Fitting a nanobody to a greasy helical patch edged with acid

Exposed leucine, methionine, isoleucine and valine offer a binder hydrophobic surface to bury, but neighbouring glutamates are costly to strip of water unless they find polar partners. That is the problem at this largely helical site on a bacterial phosphopantetheine-binding protein. The binder is a 121-residue nanobody, and both chains are numbered sequentially, without an antibody numbering scheme. All structures and outcomes here are computed from modelled interfaces, not measured.

Target: MMELSKKMKLLEELLEVEAGEINADTLLDDIESWDSMAKLSLIVMMEEECKKPLSGDTIRSFTSVQDILDYMD

Starting nanobody: QVQLQESGGGLEQPGGSLRLSCATSGVISDLNVIGWYRQAPGKQRELVATFVGSLTTVYADFVEGRFTISRDNAKNTVYLQMNGLRPEDTAVYYCHAMRLLFSEGLKYSYWGQGTQVTVSS

Modelled complex:
């Protein structure tokens, strides 16, 4: 299980935002960098860092940063 | 620096087939993402099909099983087999690749010049 601080750091780097700029309650639709490239990057990150596959259907179900964090378990 | 060169575009009839190729100047297995986007006149560029990581392949919903992505790692080439072509598939098709180095926080994105696919109405 990955600690929350590490999860947030990975997401901040993936989304190219400053530390603290987003939190678990942030809506993905409010994040300008949450685009098709970010979604592909997330699939790669989940495979490499979490050893877990991420499908397009699952990504489509995500509405907030918390949804991604819950999946990174 | 990775260079991408598409080929295989052309004019086809509805229901026809084309096979697109994308040659890469680098080792294809070093790329975390390699695949195809398209852009029709007056529309935004959209994902068609791509390999993502070592295990995942993503197809856009509009593909509906008509297109198949494949690769030949020895030739550093990725292919898009396009069957059942429709007039709405008319677009410039672009090869796209990404190299992601998460330990360094680095992300590189590469695009080819595009190859025109035209399906007559």
């Amino acid at each position: 299980m990955m600690e929350l601080s590490k999860k947030m750091k990975l997401l901040e780097e993936l989304l190219e935002v400053e530390a603290g700029e987003i939190n678990a309650d942030t809506l993905l639709d409010d994040i300008e960098s949450w685009d098709s490239m970010a979604k592909l990057s997330l699939i790669v990150m989940m495979e490499e860092e979490c050893k877990k596959p991420l499908s397009g259907d699952t990504i489509r179900s995500f509405t907030s940063v918390q949804d991604i964090l819950d999946y990174m378990d | 620096q990775v260079q991408l060169q598409e080929s295989g575009g052309g004019l086809e009839q509805p229901g026809g087939s084309l096979r697109l190729s994308c040659a890469t100047s680098g080792v294809i297995s070093d790329l975390n993402v390699i695949g195809w986007y398209r852009q029709a006149p007056g529309k935004q560029r959209e994902l068609v099909a791509t390999f993502v990581g070592s295990l995942t392949t993503v197809y856009a919903d509009f593909v509906e099983g008509r297109f198949t992505i494949s690769r030949d790692n020895a030739k550093n080439t990725v292919y898009l087999q396009m069957n059942g072509l429709r007039p709405e598939d008319t677009a410039v098709y672009y090869c796209h690749a990404m190299r992601l180095l998460f330990s360094e926080g680095l992300k590189y994105s590469y695009w080819g010049q595009g190859t025109q696919v035209t399906v007559s109405s």

In the starting model, the binder's CDR1 and CDR2 loops cover the target's Leu40, Ile43 and Val44 and hydrogen-bond to its Glu47 and Glu48. CDR3 stretches across the target's Met37, Ser41 and Met45 and reaches Glu16, while the framework also touches Met37. Every change is made in the binder, and each variant is compared with its parent, the best design so far.

1. The first variant combines p.Gly53Arg and p.Thr56Val in CDR2. Gly53 only grazes the target's Val44 and Glu47, and Thr56 rests on its Ile43. The prediction is that this variant binds worse. Arg53 forms a salt bridge with Glu47, but Val56 has no stable contact, and the binder's Ser54 loses its hydrogen bonds to Glu47. The new charge pair probably does not repay the disturbance to the loop.

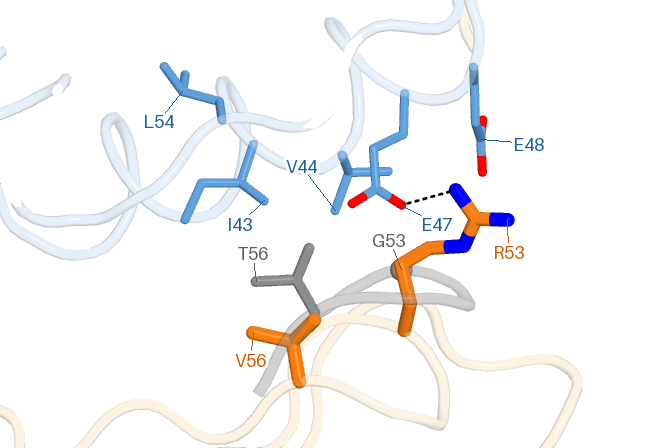
The p.Gly53Arg and p.Thr56Val changes beside the target's Ile43, Val44, Glu47 and Glu48, with old side chains gray, new ones orange and target residues blue. These views use one predicted model apiece and draw its polar contacts as dashes; the discussion ignores those that don't recur across predictions.

2. Next, p.Ser54Gly in CDR2 is paired with p.Leu100Asn in CDR3. Ser54 hydrogen-bonds to the target's Glu47 through backbone and side chain, and Leu100 lies against its Ser41 and Val44. The computed effect is a probable impairment. Gly54 keeps the backbone bond, while Asn100 only brushes the target. A polar amide is plausibly a poor substitute for leucine against valine, though the missing serine hydroxyl may also count.

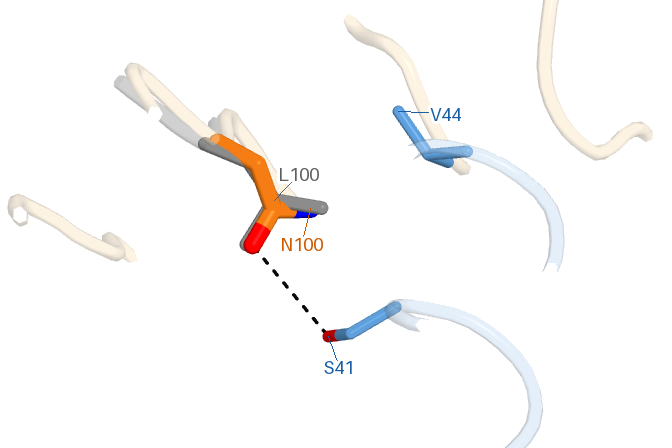
The p.Leu100Asn change with the target's Ser41 and Val44.

3. This variant carries p.Val52Met in CDR2 and p.Leu100Ile in CDR3. Val52 sits on the target's Leu40 and Ile43, and Leu100 on its Ser41 and Val44. Predicted affinity is far lower than the parent's. The model cannot place the binder reliably, so there are no contacts to explain the drop. Both changes preserve hydrophobicity, which suggests that shape matters at one or both positions.

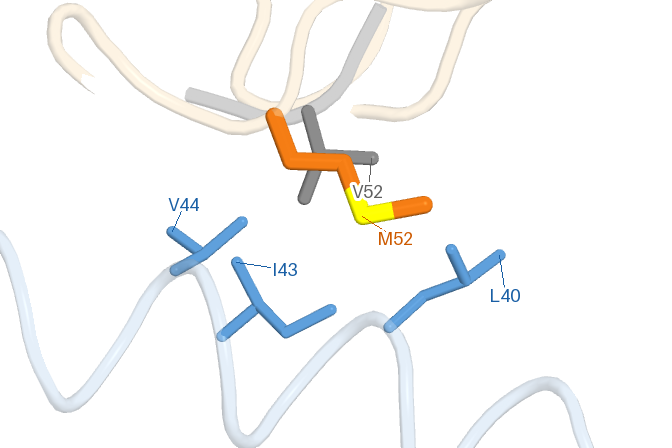
The p.Val52Met change with the target's Leu40, Ile43 and Val44.

4. The changes p.Val33Trp in CDR1 and p.Thr50Val in CDR2 replace residues that both touch the target's Leu40. The variant is modelled to engage the target less strongly than the parent. Trp33 spans Met37 and Leu40, but Val50 makes no lasting contact. The binder's Asn32 loses its hydrogen bond to the target's Glu48, its His96 leaves Met37, and its Leu100 leaves Ser41. The bulky indole may be shifting neighbouring loops.

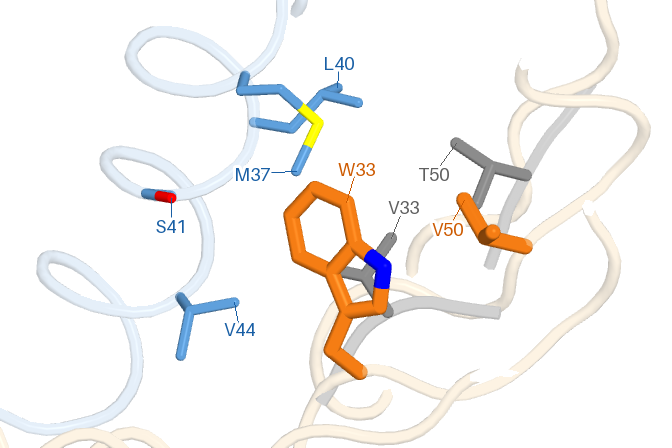
The p.Val33Trp and p.Thr50Val changes with the target's Met37, Leu40, Ser41 and Val44.

5. Here p.Gly53Tyr and p.Thr56Trp put aromatic rings in CDR2, where Gly53 skims the target's Val44 and Glu47 and Thr56 meets its Ile43. Applied to the parent, they are predicted to disfavor binding. Tyr53 lies along Val44, Glu47 and Glu48 and hydrogen-bonds to Glu48, while Trp56 covers the target's Ile43 and Pro53. Yet the binder's Ser54 again loses its bonds to Glu47, and its Val52 leaves Leu40. The added surface seems to cost the loop its original fit.

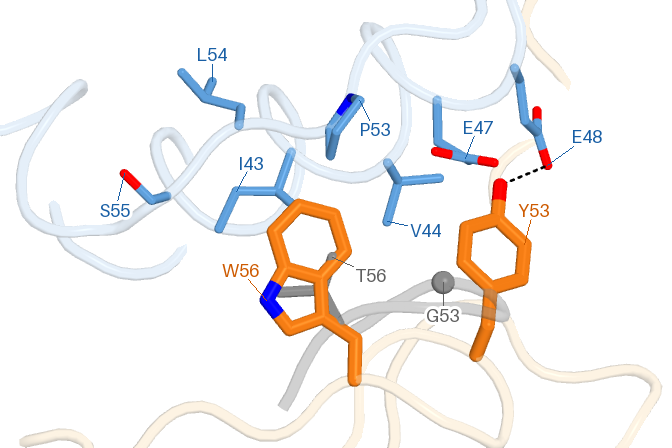
The p.Gly53Tyr and p.Thr56Trp changes with the target's Ile43, Val44, Glu47, Glu48 and Pro53.

6. In CDR3, p.Leu100Gln accompanies p.Lys107Ser. Leu100 contacts the target's Ser41 and Val44, while Lys107 forms a salt bridge with its Glu16 and a hydrogen bond to its Leu14 backbone. This variant is expected to bind worse. Gln100 hydrogen-bonds to Ser41 but gives up Val44, and Ser107 has no regular partner. The new bond probably cannot replace both hydrophobic packing and a charge pair.

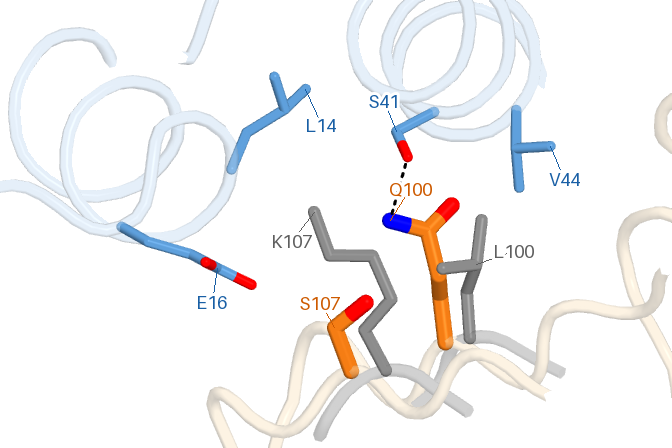
The p.Leu100Gln and p.Lys107Ser changes with the target's Leu14, Glu16, Ser41 and Val44.

7. Also in CDR3, p.Leu100Thr is combined with p.Phe102Leu. Leu100 covers the target's Ser41 and Val44, and Phe102 spreads over its Val44, Met45 and Glu48. The model points to a probable impairment. Thr100 scarcely reaches Val44, and Leu102 keeps only Met45. The smaller side chains likely leave this stretch of helix poorly covered.

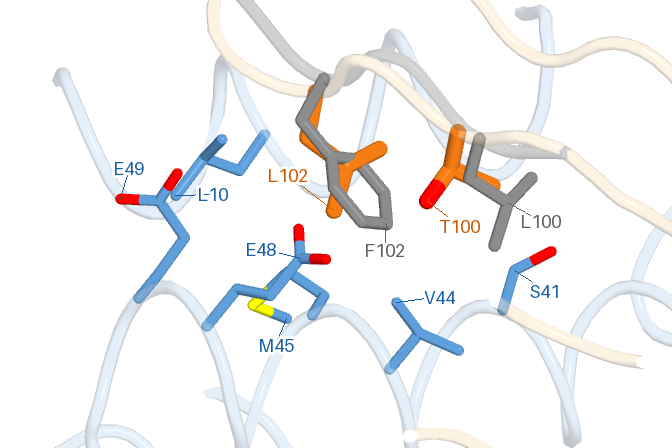
The p.Phe102Leu and p.Leu100Thr changes with the target's Ser41, Val44, Met45 and Glu48.

8. The single change p.Thr57Ile alters a CDR2 residue with no consistent target contact. Predicted affinity is similar to the parent's. Ile57 does not settle on the target either, so its extra hydrophobic surface presumably goes unused. The starting design remains the parent.

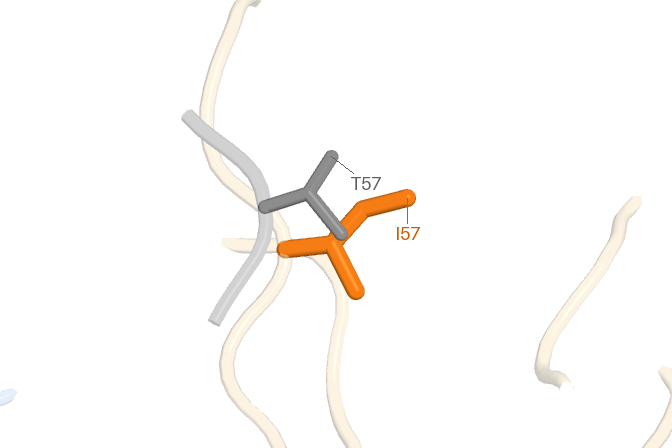
The p.Thr57Ile change, with no target residue close enough to be drawn.

9. In p.Leu55Lys, lysine replaces a CDR2 leucine that leans on the target's Glu47. The variant is predicted to engage the target more strongly, and it becomes the parent. Lys55 makes only glancing contact with Glu47, with no salt bridge, while the binder's Met98 gains the target's Leu40. A positive charge may suit this acidic edge better than leucine does, but the contacts do not fully explain the gain.

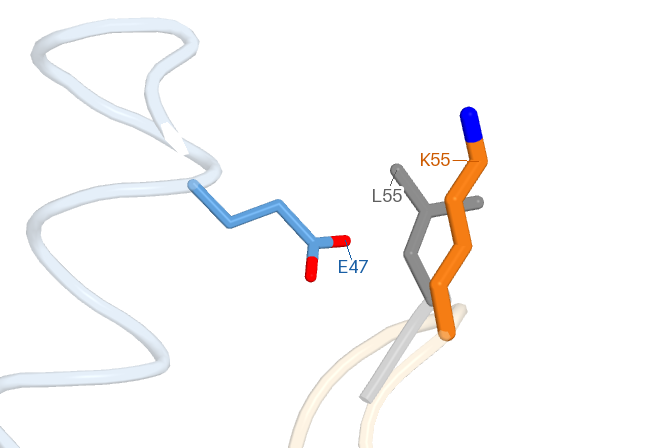
The p.Leu55Lys change with the target's Glu47.

10. On this parent, p.Val52Phe is paired with p.Gly53Ala in CDR2. Val52 rests on the target's Leu40 and Ile43, and Gly53 passes lightly by its Val44 and Glu47. Together the changes are computed to disfavor binding. Phe52 adds Val44, but Ala53 makes no stable contact. The binder's Ser54 loses its backbone bond to Glu47, and its Thr56 comes off Ile43. Either enlargement could be displacing the loop.

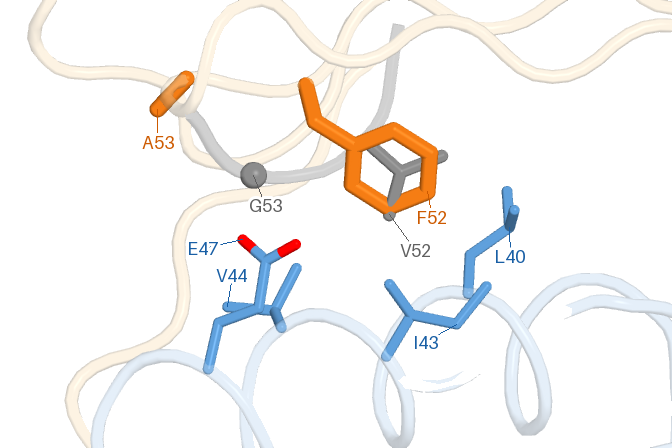
The p.Val52Phe and p.Gly53Ala changes with the target's Leu40, Ile43, Val44 and Glu47.

11. This variant joins p.Thr50Asp in CDR2 to p.Phe102Gly in CDR3. Thr50 touches the target's Leu40, and Phe102 its Val44, Met45 and Glu48. The prediction is much worse binding. No trustworthy binding arrangement emerges, so any reason rests on chemistry alone. A carboxylate against leucine and the removal of a broad ring could each be damaging.

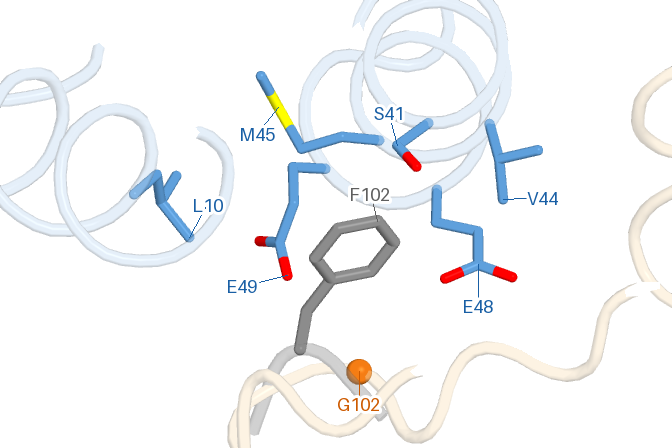
The p.Phe102Gly change with the target's Val44, Met45, Glu48 and Glu49.

12. Within CDR2, p.Val52Ala comes with p.Ser54Lys. Val52 contacts the target's Leu40 and Ile43, and Ser54 bonds to its Glu47 through backbone and hydroxyl. The computed effect is a probable improvement, and both changes are carried forward with Lys55. Ala52 keeps Ile43, and the backbones of Lys54 and Lys55 now both bond to Glu47. The binder's Val58 gains the target's Leu40 as its Met98 loses it, and framework Tyr37 reaches the target's Ser36. Less bulk may let the loop settle, and added positive charge may help near the glutamates, but the two effects cannot be separated.

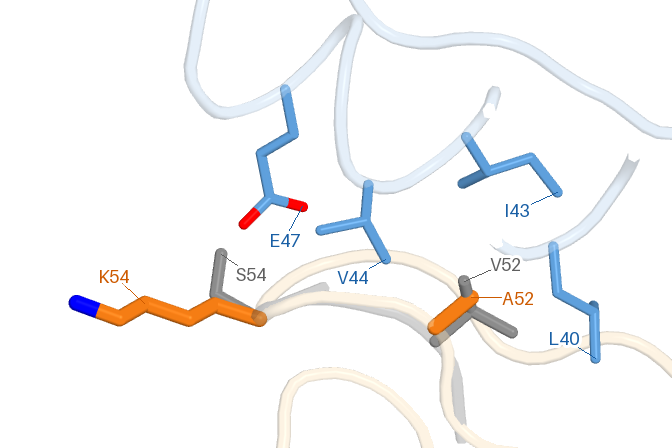
The p.Val52Ala and p.Ser54Lys changes with the target's Leu40, Ile43, Val44 and Glu47.

13. Next come p.Asn32Ser in CDR1 and p.Ser109Val in CDR3. Asn32 touches the target's Val44 and hydrogen-bonds to its Glu48, while Ser109 hardly meets its Met37. Predicted affinity is higher, and this variant becomes the parent. Ser32 keeps Val44, Val109 packs against Met37, and framework Leu47 gains the target's Ser36. The bond to Glu48 disappears, as does the one from the binder's Lys107 to the target's Leu14. Better hydrophobic burial plausibly outweighs these losses, though neither change is tested alone.

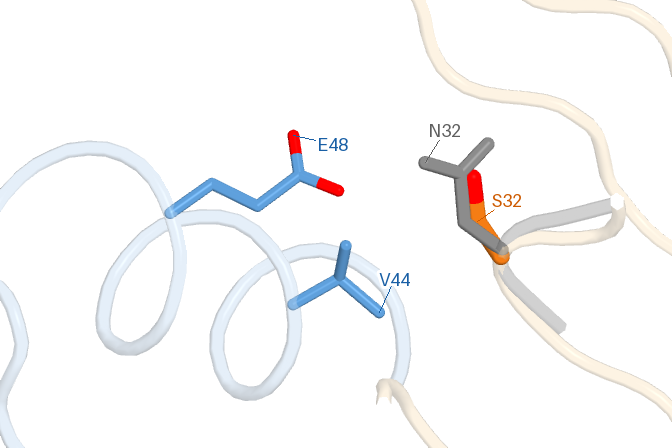
The p.Asn32Ser change with the target's Val44 and Glu48.

14. This variant has p.Val58Trp in CDR2 and p.Phe102Tyr in CDR3. Val58 touches the target's Leu40, and Phe102 now covers its Val44, Met45, Glu48 and Glu49. It is modelled to engage the target less strongly than the parent. Trp58 spreads widely over target residues including Lys39, Leu40, Ile43 and Arg60. Tyr102 hydrogen-bonds to the target's Ser41 backbone but leaves Glu48 and Glu49. The hydroxyl may pull the ring out of place, or the indole may crowd its site, but the contacts do not settle which.

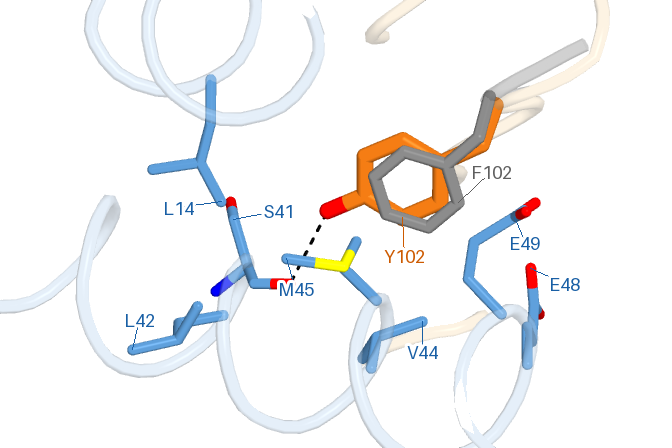
The p.Phe102Tyr change with the target's Ser41, Val44, Met45, Glu48 and Glu49.

15. On its own, p.Gly53Gln replaces the CDR2 glycine that lightly touches the target's Val44 and Glu47. Applied to the parent, it is predicted to disfavor binding strongly. Gln53 packs against both residues, but the binder's Lys54 and Lys55 lose their backbone bonds to Glu47, and its Leu47 leaves the target's Ser36. Every replacement of Gly53 coincides with loss of the backbone bond from position 54, and here the change is isolated. Glycine probably permits a turn or close approach that a side chain prevents.

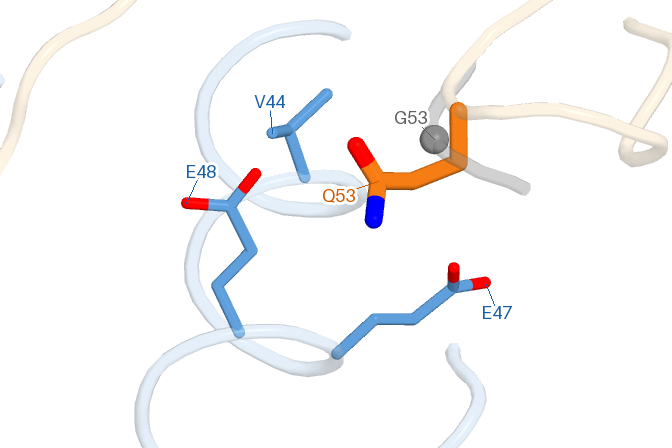
The p.Gly53Gln change with the target's Val44, Glu47 and Glu48.

16. The changes p.Ala52His and p.Lys54Tyr both fall in CDR2. Ala52 sits on the target's Ile43, and the Lys54 backbone bonds to its Glu47. This variant is expected to bind far worse. His52 keeps Ile43, but Tyr54 finds no steady partner. The binder's Leu47 and Thr50 both lose the target's Leu40, and Leu47 also loses Ser36. The rings may prop this face away from the helix, and a positive charge is gone too.

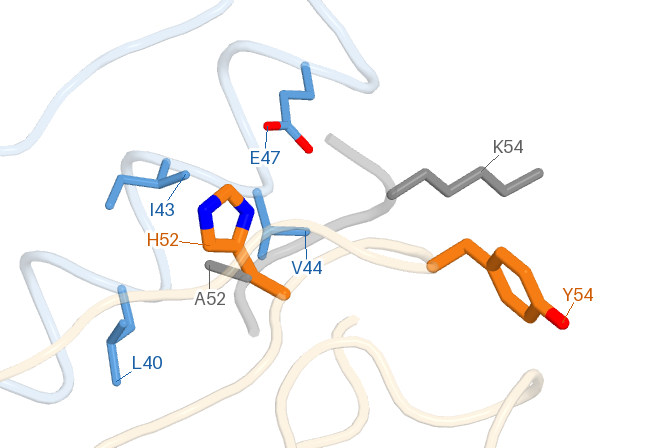
The p.Ala52His and p.Lys54Tyr changes with the target's Leu40, Ile43, Val44 and Glu47.

The best design is variant 13, which carries p.Asn32Ser, p.Val52Ala, p.Ser54Lys, p.Leu55Lys and p.Ser109Val. It is predicted to bind far better than the starting nanobody, and its interface is modelled with confidence.

Final nanobody: QVQLQESGGGLEQPGGSLRLSCATSGVISDLSVIGWYRQAPGKQRELVATFAGKKTTVYADFVEGRFTISRDNAKNTVYLQMNGLRPEDTAVYYCHAMRLLFSEGLKYVYWGQGTQVTVSS

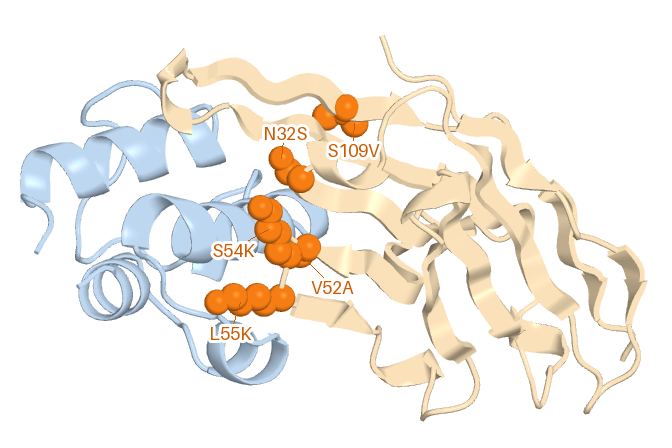
The whole final complex, with the target pale blue, the binder pale orange and side chains that differ from the start shown as orange spheres.

The predictions favor close, largely nonpolar cover for the target's helical patch. Its Leu40 is met by the binder's Val33, Tyr37, Leu47, Thr50, Val58 and Met98, and its Met37 by His96, Met98 and Val109. The target's Ile43 takes the small Ala52 and Thr56. Its Val44 and Met45 favor a leucine at binder position 100 and a phenylalanine at 102, since every variant replacing either fares worse, although always alongside another change.

At the edges, the predictions favor complementary polar groups. The target's Glu47 takes backbone hydrogen bonds from a loop with glycine at 53 and lysines at 54 and 55. The binder's Lys107 pairs with the target's Glu16, its Asp61 with Arg60, and its Tyr37 hydrogen-bonds to Ser36.

The models argue against any side chain at binder position 53, and less directly against bulk at 52 and smaller or more polar residues at 100 and 102. Above all, they disfavor large side chains that gain contacts of their own while pulling CDR2 away from the target's Glu47.